# Fitting an antibody to the PDZ domain of Disks large homolog 1

A PDZ groove poses a mixed chemical problem. An exposed strand edge offers backbone hydrogen bonds, the neighbouring helix offers nonpolar surface, and charges of both signs line the rim. A binder has to cover the greasy parts while giving partners to the polar groups it takes out of water.

The target here was a PDZ domain of human Disks large homolog 1, and the binder was an antibody Fv. All structures and binding effects described below were computed, and none was measured in an experiment.

Target sequence: KVVLHRGSTGLGFNIVGGEDGEGIFISFILAGGPADLSGELRKGDRIISVNSVDLRAASHEQAAAALKNAGQAVTIVAQYR

Starting antibody: VH: EVQLVESGGGLVQPGGSLRLSCAASGFTISHRGMNWVRQAPGKGLEWVSWIVTLEDDSYYADSVKGRFTISRDNAKNSLSLQMNSLRDEDTAVYYCARAQFIRRHEVMDVWGQGTTVTVSS VL: DIQMTQSPSSVSASVGDRVTITCRASQGIDDDLAWYQQKPGKAPKFLIYAASIRASGVPSRFSGSGSGTDFTLTISSLQPEDFATYYCLQDYDVSPTFGGGTKVEIK

This is the structural model for those sequences.
Amino acid sequence: KVVLHRGSTGLGFNIVGGEDGEGIFISFILAGGPADLSGELRKGDRIISVNSVDLRAASHEQAAAALKNAGQAVTIVAQYR
Amino acid sequence: EVQLVESGGGLVQPGGSLRLSCAASGFTISHRGMNWVRQAPGKGLEWVSWIVTLEDDSYYADSVKGRFTISRDNAKNSLSLQMNSLRDEDTAVYYCARAQFIRRHEVMDVWGQGTTVTVSS
Amino acid sequence: DIQMTQSPSSVSASVGDRVTITCRASQGIDDDLAWYQQKPGKAPKFLIYAASIRASGVPSRFSGSGSGTDFTLTISSLQPEDFATYYCLQDYDVSPTFGGGTKVEIK
Repeated sequence: KVVLHRGSTGLGFNIVGGEDGEGIFISFILAGGPADLSGELRKGDRIISVNSVDLRAASHEQAAAALKNAGQAVTIVAQYR
Repeated sequence: EVQLVESGGGLVQPGGSLRLSCAASGFTISHRGMNWVRQAPGKGLEWVSWIVTLEDDSYYADSVKGRFTISRDNAKNSLSLQMNSLRDEDTAVYYCARAQFIRRHEVMDVWGQGTTVTVSS
Repeated sequence: DIQMTQSPSSVSASVGDRVTITCRASQGIDDDLAWYQQKPGKAPKFLIYAASIRASGVPSRFSGSGSGTDFTLTISSLQPEDFATYYCLQDYDVSPTFGGGTKVEIK
């Protein structure tokens, strides 16, 4: 579980997945961005929820919308896989 | 079947501009990172640019920063590369390539056949 | 940018030979190294990722090894279809870079 504060350049990570219910995964972490500075997220982690919105079986579009609409303080639950 | 088809190459004078397109089929282009890679005649591969999925952030090789712009049109399922202030050294075959995430790694799994750009006086 | 130095630039070999290609990164890149094969007039083909894991359909005669800065691609018994140029690519940072390539030619 980690709380990120959205900067002017976003949360500092990218996602993949959500094609067949397989999950949403962090595909890279931008150096110097909020995710990197937190030290709590890694490339390959599965995103379980964003602000309590369950993403375990989310489509890519659902996950992108959840992240885009999450506001300035974003609570992410992620799982090392 | 997943396919990428590049177009828009041609002959252009130094200082000119050209816009390349890459039509994608068999997958949703906004769900993947997308790359441009070029190869000058008789030379090796050079990564040029890619655009990622979230926030549409884009990244560029130093050799093209400020001159090239990558973009994506999700309605047309296509990728573009706007090339401005072209130089002789930009002469190359330009490939688009789809990123694939496998076990924590991004690789370029599907490539187009390329489109040729020639910058010559 | 991370520089990838690939050697040799070319090698002449016979069918059945063992061929070894090396790639060196200018900084540590963990195992974030892929290999691509390119035949003349064709787009590159994805061959190995994570330094050592073969892509689907890639014959077992291709093997990769290394981590950190020094990486090797080995073809244990060269076949006629393996004559091509091979490139390494680092995917450690957001600006991937290719090595200079190694052309494997038939003797």

Residues are numbered sequentially along each chain, rather than by an antibody convention. In the starting model, the heavy-chain loop CDR-H2 lay between target strand residues N14 and I15 and the helix carrying H60, A64 and L67. CDR-H1 met target E19 and E61, CDR-H3 reached target K43 and G44, and both antibody chains touched target F28. Each variant was built on the best design so far, called the parent sequence, and compared with it.

## The periphery and the charged rim

The first variant combined heavy-chain D57G and S58A with light-chain Y92S, and predicted binding improved slightly. None of these positions held a lasting contact with the target before or after, so the contacts did not explain the gain. All three substitutions entered the parent sequence.

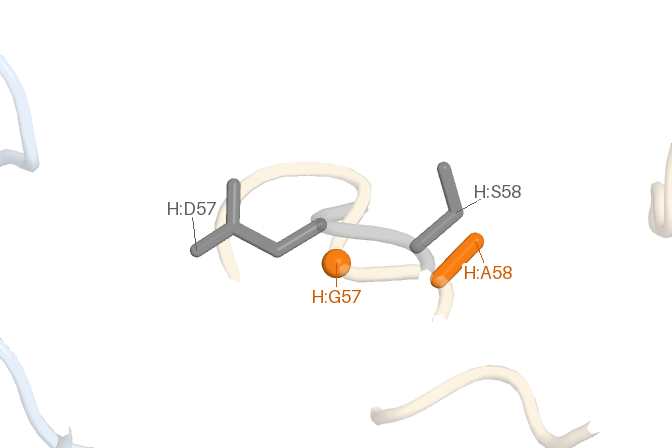
Heavy-chain D57G and S58A are shown with old side chains in gray and new ones in orange; target residues, blue in these close-ups, are here too distant to be drawn. In every panel, a dashed line is a polar contact in that particular model; the discussion ignores those that don't recur across predictions.

Heavy-chain R104D reversed a charge in CDR-H3 and left predicted binding essentially unchanged. Arginine had rested against target G44 and R81 and hydrogen bonded to the R81 backbone, whereas aspartate lay against target K43. An acid should suit these basic neighbours, but contacts lost elsewhere, with target F28, H60 and E61, may have cancelled any benefit. The parent sequence was retained.

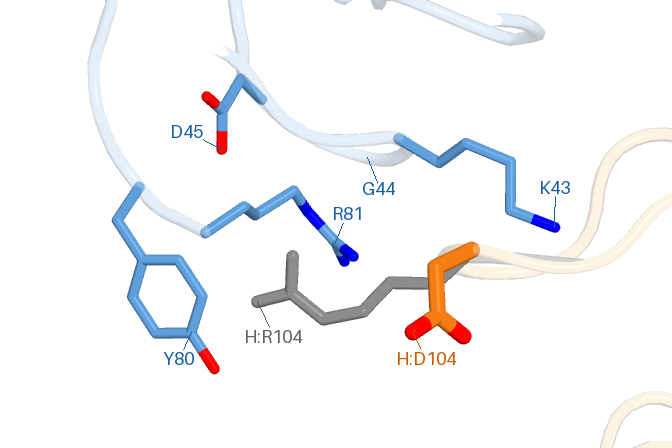
Heavy-chain R104D is shown beside target K43, G44 and R81.

With heavy-chain H31R, computed binding again stayed about level. Histidine had hydrogen bonded to target E19 and E61 while nestling against both and against H60. Arginine still touched E19 and H60 and formed a salt bridge with E61. One polar arrangement apparently replaced another of similar worth, and histidine stayed.

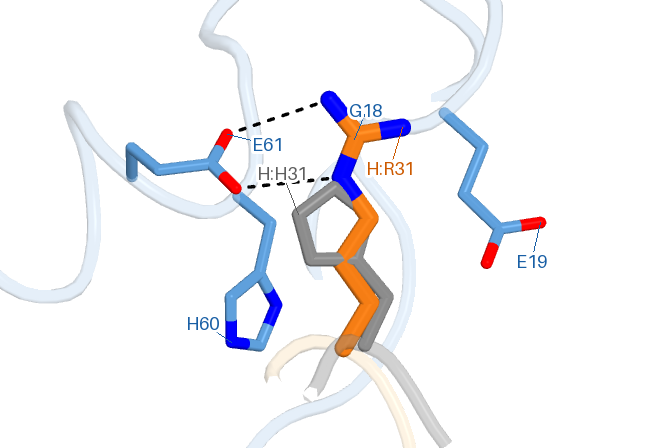
Heavy-chain H31R is shown with target E19, H60 and E61.

Pairing heavy-chain H31S with heavy-chain V52I reduced predicted binding. The variant could not be placed reliably on the target, so its contacts were unknown. Serine may have been too short to reach target E19 and E61 as histidine and arginine had, but the change at heavy-chain position 52, beside target N14 and F28, could also have contributed. The pair was discarded.

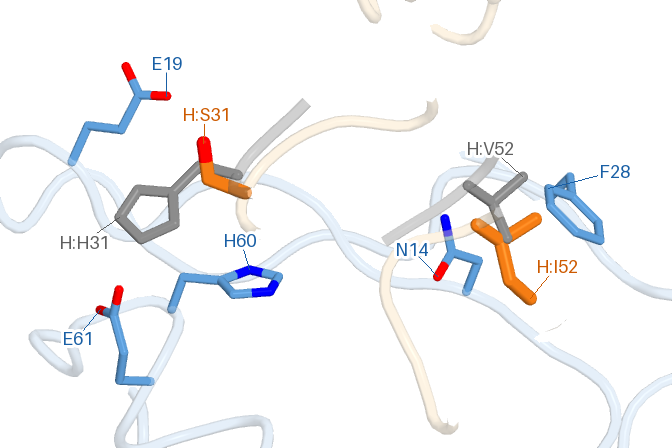
Heavy-chain H31S and V52I are shown with target N14, E19, F28, H60 and E61.

The next variant joined heavy-chain V52I and R104D to light-chain D30S and D91Q, and computed binding went up slightly. Heavy-chain I52 kept valine's contact with target N14 but not with F28, while heavy-chain D104 hydrogen bonded through its backbone to target K43. Light-chain Q91 gave up aspartate's faint contact with that lysine, and light-chain position 30 remained out of contact. Heavy-chain L54 also reached target L67.

All four substitutions were carried forward, with no way to divide the credit from this variant alone. The tolerance of isoleucine here suggested that H31S had been the likelier problem in the preceding pair.

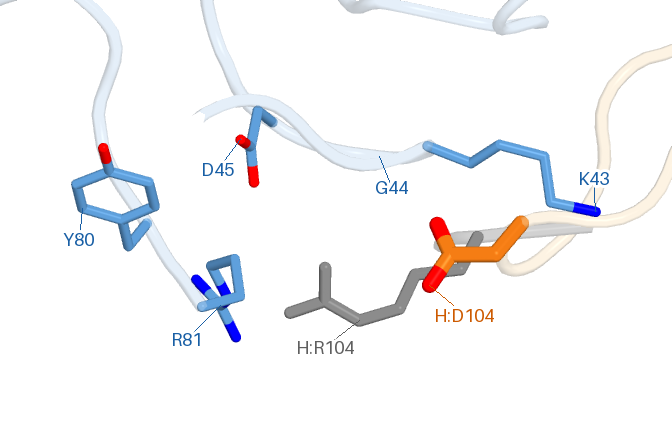
Heavy-chain R104D is shown among target K43, G44, D45, Y80 and R81.

## The strand edge of the groove

Heavy-chain T53Y and D104Q together sent computed binding down. Threonine had hydrogen bonded to target N14 through both backbone and side chain, bonded to the backbone of target I15, and leaned on target H60. The variant gave no trustworthy model of the complex. Tyrosine was plausibly too bulky for this spot, although the effect of glutamine near target K43 could not be separated out. Neither was kept.

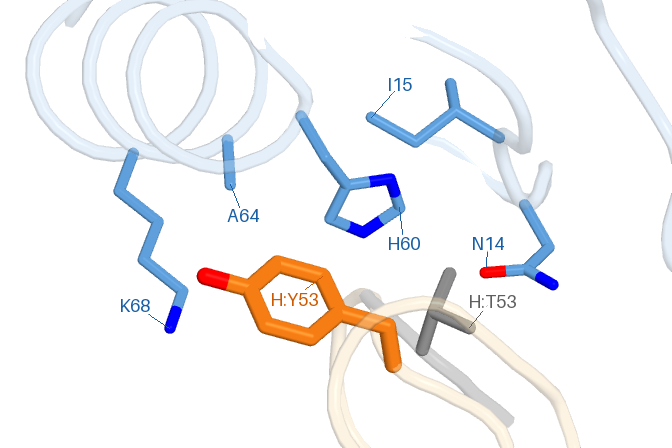
Heavy-chain T53Y is shown with target N14, I15, H60, A64 and K68.

Heavy-chain T53V, made alone, reduced predicted binding by a large margin. Again the placement was too uncertain to read new contacts, but the chemistry was informative. Valine has nearly the shape of threonine, with a methyl group in place of the hydroxyl, so it cannot form the side-chain hydrogen bonds to target N14 and I15. Covering those polar groups without a partner was the likely cost. Threonine remained.

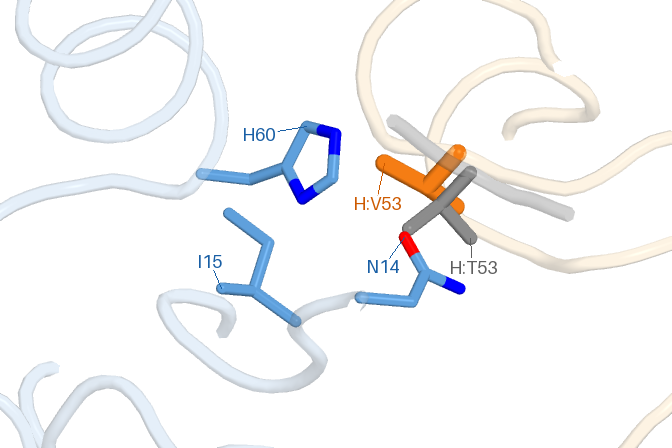
Heavy-chain T53V is shown next to target N14, I15 and H60.

## CDR-L3 and CDR-H3

Light-chain P96F improved predicted binding slightly and joined the parent sequence. Neither proline nor phenylalanine touched the target consistently in this comparison, and heavy-chain L54 actually lost its contact with target L67. The contacts therefore offered no explanation, though an aromatic ring here might have changed how the two antibody chains fitted together.

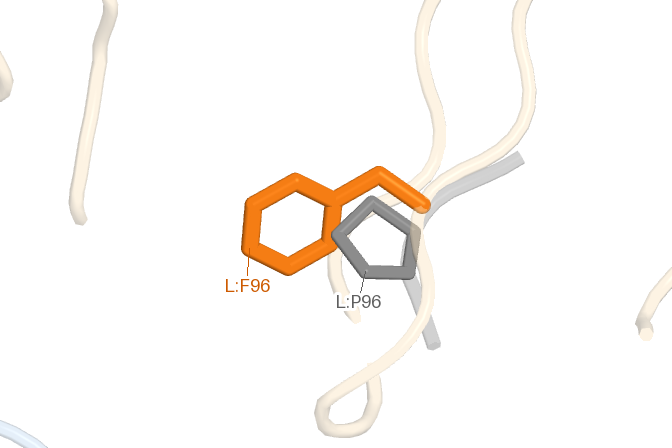
Light-chain P96F is shown with no target residue near enough to be drawn.

When heavy-chain G57S, R103K and D104E were combined with light-chain Q91D, computed binding went down. On the heavy chain, E104 preserved the backbone hydrogen bond to target K43, K103 lost arginine's marginal contact with target G44 and R81, and position 57 stayed unengaged. Light-chain D91 just grazed target K43. Elsewhere, heavy-chain L54 exchanged target I15 for F13 and L67, and heavy-chain H31 fitted less closely against target E19. No single cause could be assigned, and the set was dropped.

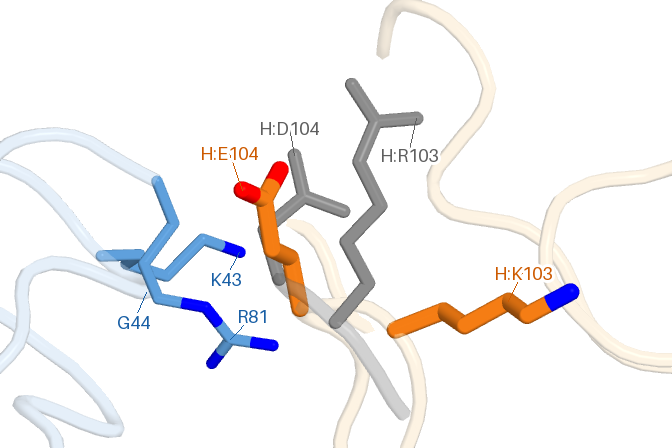
Heavy-chain D104E and R103K are shown with target K43, G44 and R81.

Heavy-chain R103W slightly reduced predicted binding. Where arginine had only brushed target G44 and R81, tryptophan lay against R81 and hydrogen bonded to it through the antibody backbone. Heavy-chain L54 also regained target L67. These added contacts did not account for the decline, a reminder that a fuller-looking interface need not be a more favorable one. The parent sequence kept arginine.

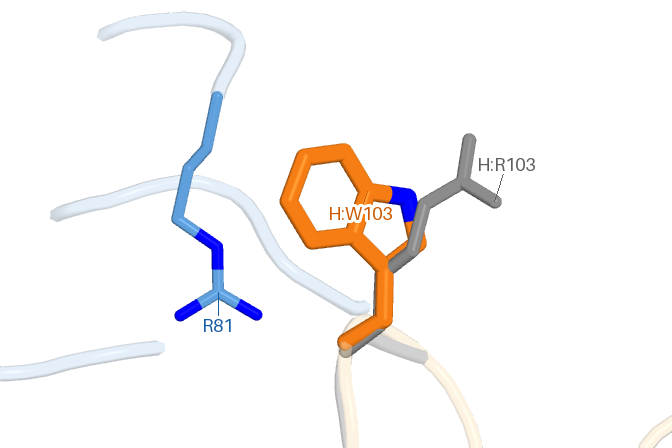
Heavy-chain R103W is shown beside target R81.

Heavy-chain A99Q and I102L came next, and predicted binding improved. Neither CDR-H3 position engaged the target steadily, before or after. The differences appeared in other loops, where the backbone of heavy-chain S30 gained a hydrogen bond to target H60 and heavy-chain L54 settled against target F13 and L67. The pair may have adjusted how the whole antibody sat in the groove. Both were carried forward, their separate effects unknown.

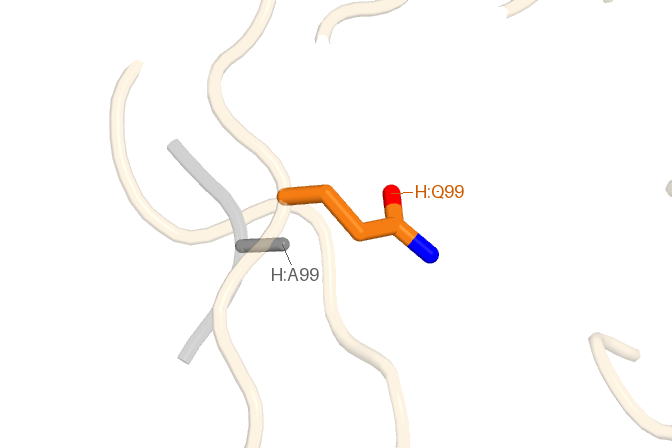
Heavy-chain A99Q is shown with no target residue within drawing range.

## The groove and its surrounding loops

After heavy-chain T53S, predicted binding was about the same. Serine preserved the hydrogen bonds to target N14 and the I15 backbone, and replaced threonine's close fit against target H60 with a hydrogen bond. Nearby contacts shifted in both directions. Set beside the valine result, this pointed to the hydroxyl as the important part of threonine and the methyl as dispensable. The parent sequence stayed as it was.

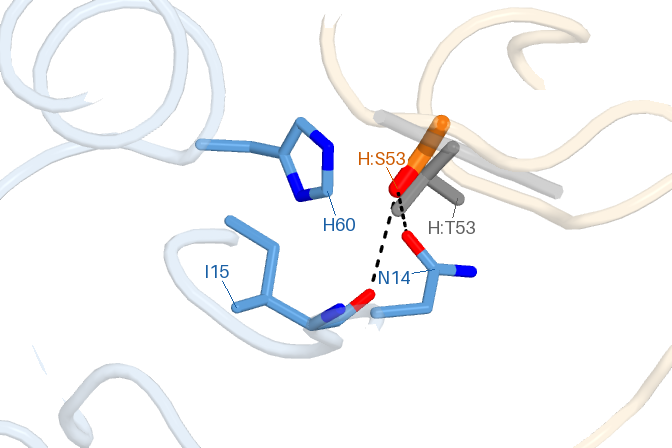
Heavy-chain T53S is shown with target N14, I15 and H60.

Light-chain Q91D, now on its own, made computed binding go down. Neither residue held a persistent target contact, yet heavy-chain S30 and T53 lost their contacts with target H60, and heavy-chain I52 lost one with target F28. A charge at this position may have disturbed the neighbouring loops. The same substitution could thus have contributed to the decline of the earlier combination that contained it. Glutamine was retained.

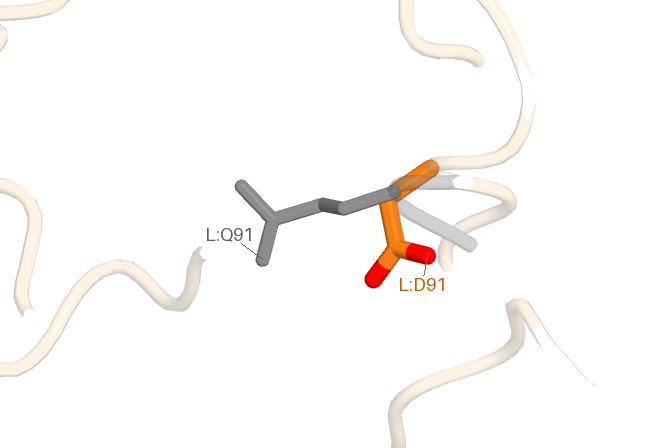
Light-chain Q91D is shown without target residues, none being close enough to draw.

A variant carrying heavy-chain E55G, G57I and D104R had reduced predicted binding. Glycine removed the salt bridge from heavy-chain E55 to target R6, and isoleucine found no steady partner. Arginine gave up aspartate's salt bridge with target R81, although it hydrogen bonded to the backbones of target K43 and R81 and touched G44 and Y80. The lost charge pairs were a plausible cause, but so was altered flexibility in CDR-H2. None of these substitutions was adopted.

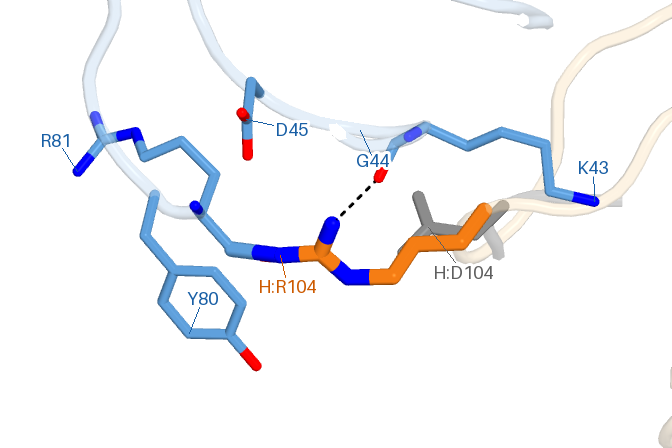
Heavy-chain D104R is shown with target K43, G44, Y80 and R81.

Shortening an acid with heavy-chain E106D made no appreciable difference to computed binding. Glutamate had hydrogen bonded to target S27, which aspartate scarcely reached, while heavy-chain F101 gained contact with target K43. Either the hydrogen bond was worth little or the new contact compensated for it. Glutamate stayed in place.

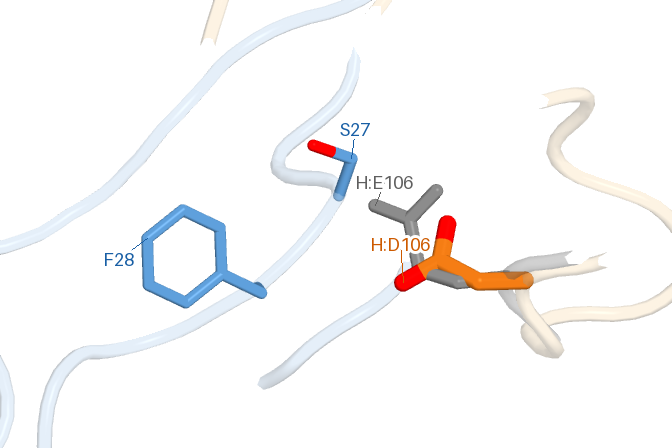
Heavy-chain E106D is shown near target S27 and F28.

With light-chain S95P, computed binding went up. Neither serine nor proline made sustained contact with the target. On the heavy chain, however, E55, F101 and E106 gained close contacts with target K68, K43 and S27, respectively, while I52 lost target F28. Proline restricts the backbone and may have held CDR-L3 in a shape that supported the adjacent loops. The substitution was kept.

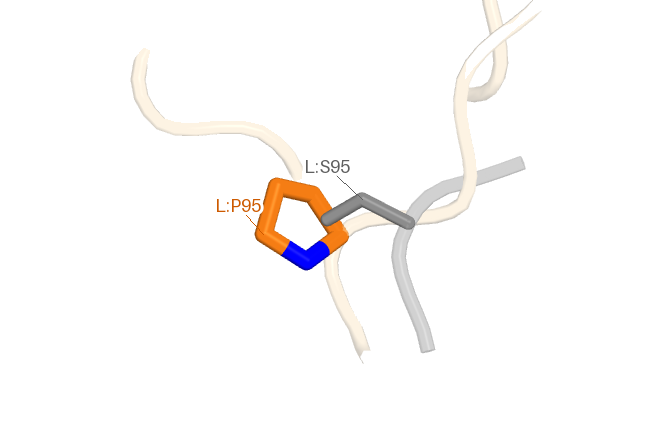
Light-chain S95P is shown with no target residue close enough to appear.

## The assembled interface

The variant carrying light-chain S95P was the best design overall: VH: EVQLVESGGGLVQPGGSLRLSCAASGFTISHRGMNWVRQAPGKGLEWVSWIITLEDGAYYADSVKGRFTISRDNAKNSLSLQMNSLRDEDTAVYYCARQQFLRDHEVMDVWGQGTTVTVSS VL: DIQMTQSPSSVSASVGDRVTITCRASQGISDDLAWYQQKPGKAPKFLIYAASIRASGVPSRFSGSGSGTDFTLTISSLQPEDFATYYCLQQSDVPFTFGGGTKVEIK

It differed from the start by heavy-chain V52I, D57G, S58A, A99Q, I102L and R104D, and by light-chain D30S, D91Q, Y92S, S95P and P96F. Its predicted binding was greatly improved over the starting antibody, although confidence in the modelled interface was only moderate.

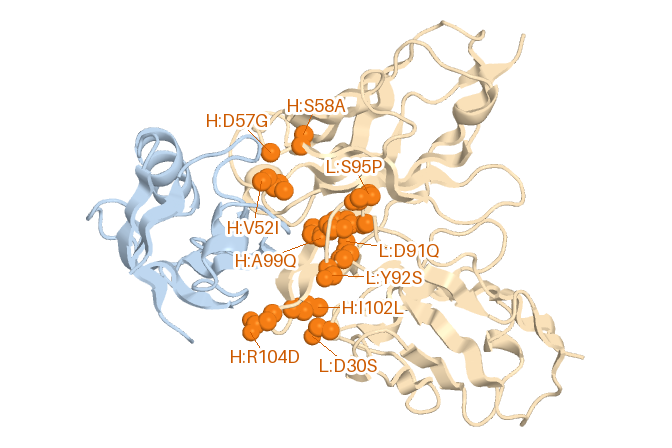
The whole final complex is shown with the target in pale blue, the antibody in pale orange, and side chains that differ from the start as orange spheres.

## What the target asked of a binder

The predictions most clearly favored a small hydroxyl side chain, threonine or serine, at heavy-chain position 53, facing target N14 and I15. Nonpolar residues supplied much of the remaining fit. Heavy-chain L54 lay against target I15, A64 and L67, heavy-chain F101 covered target V16, S27, K43 and G44, and heavy-chain W50 met target F28, joined in the final model by light-chain F96. Heavy-chain W50, L54 and F101 were never varied, so their importance was inferred from contacts alone.

At the rim, the models accepted histidine or arginine at heavy-chain position 31, opposite target E19 and E61. The best design also paired heavy-chain R32 with target E19, heavy-chain E55 with target K68, heavy-chain D104 with target R81, and light-chain D32 with target K43, although R104D alone had been neutral. Either acid served at heavy-chain position 106.

Behind the contact surface, the predictions favored light-chain Q91, P95 and F96 and the heavy-chain pair Q99 and L102, probably as support for the binding loops. They disfavored aspartate at light-chain position 91, mildly disfavored tryptophan at heavy-chain position 103, and cast doubt on serine at heavy-chain position 31 and tyrosine at 53. Above all, they argued against losing the hydroxyl that met the target's strand edge.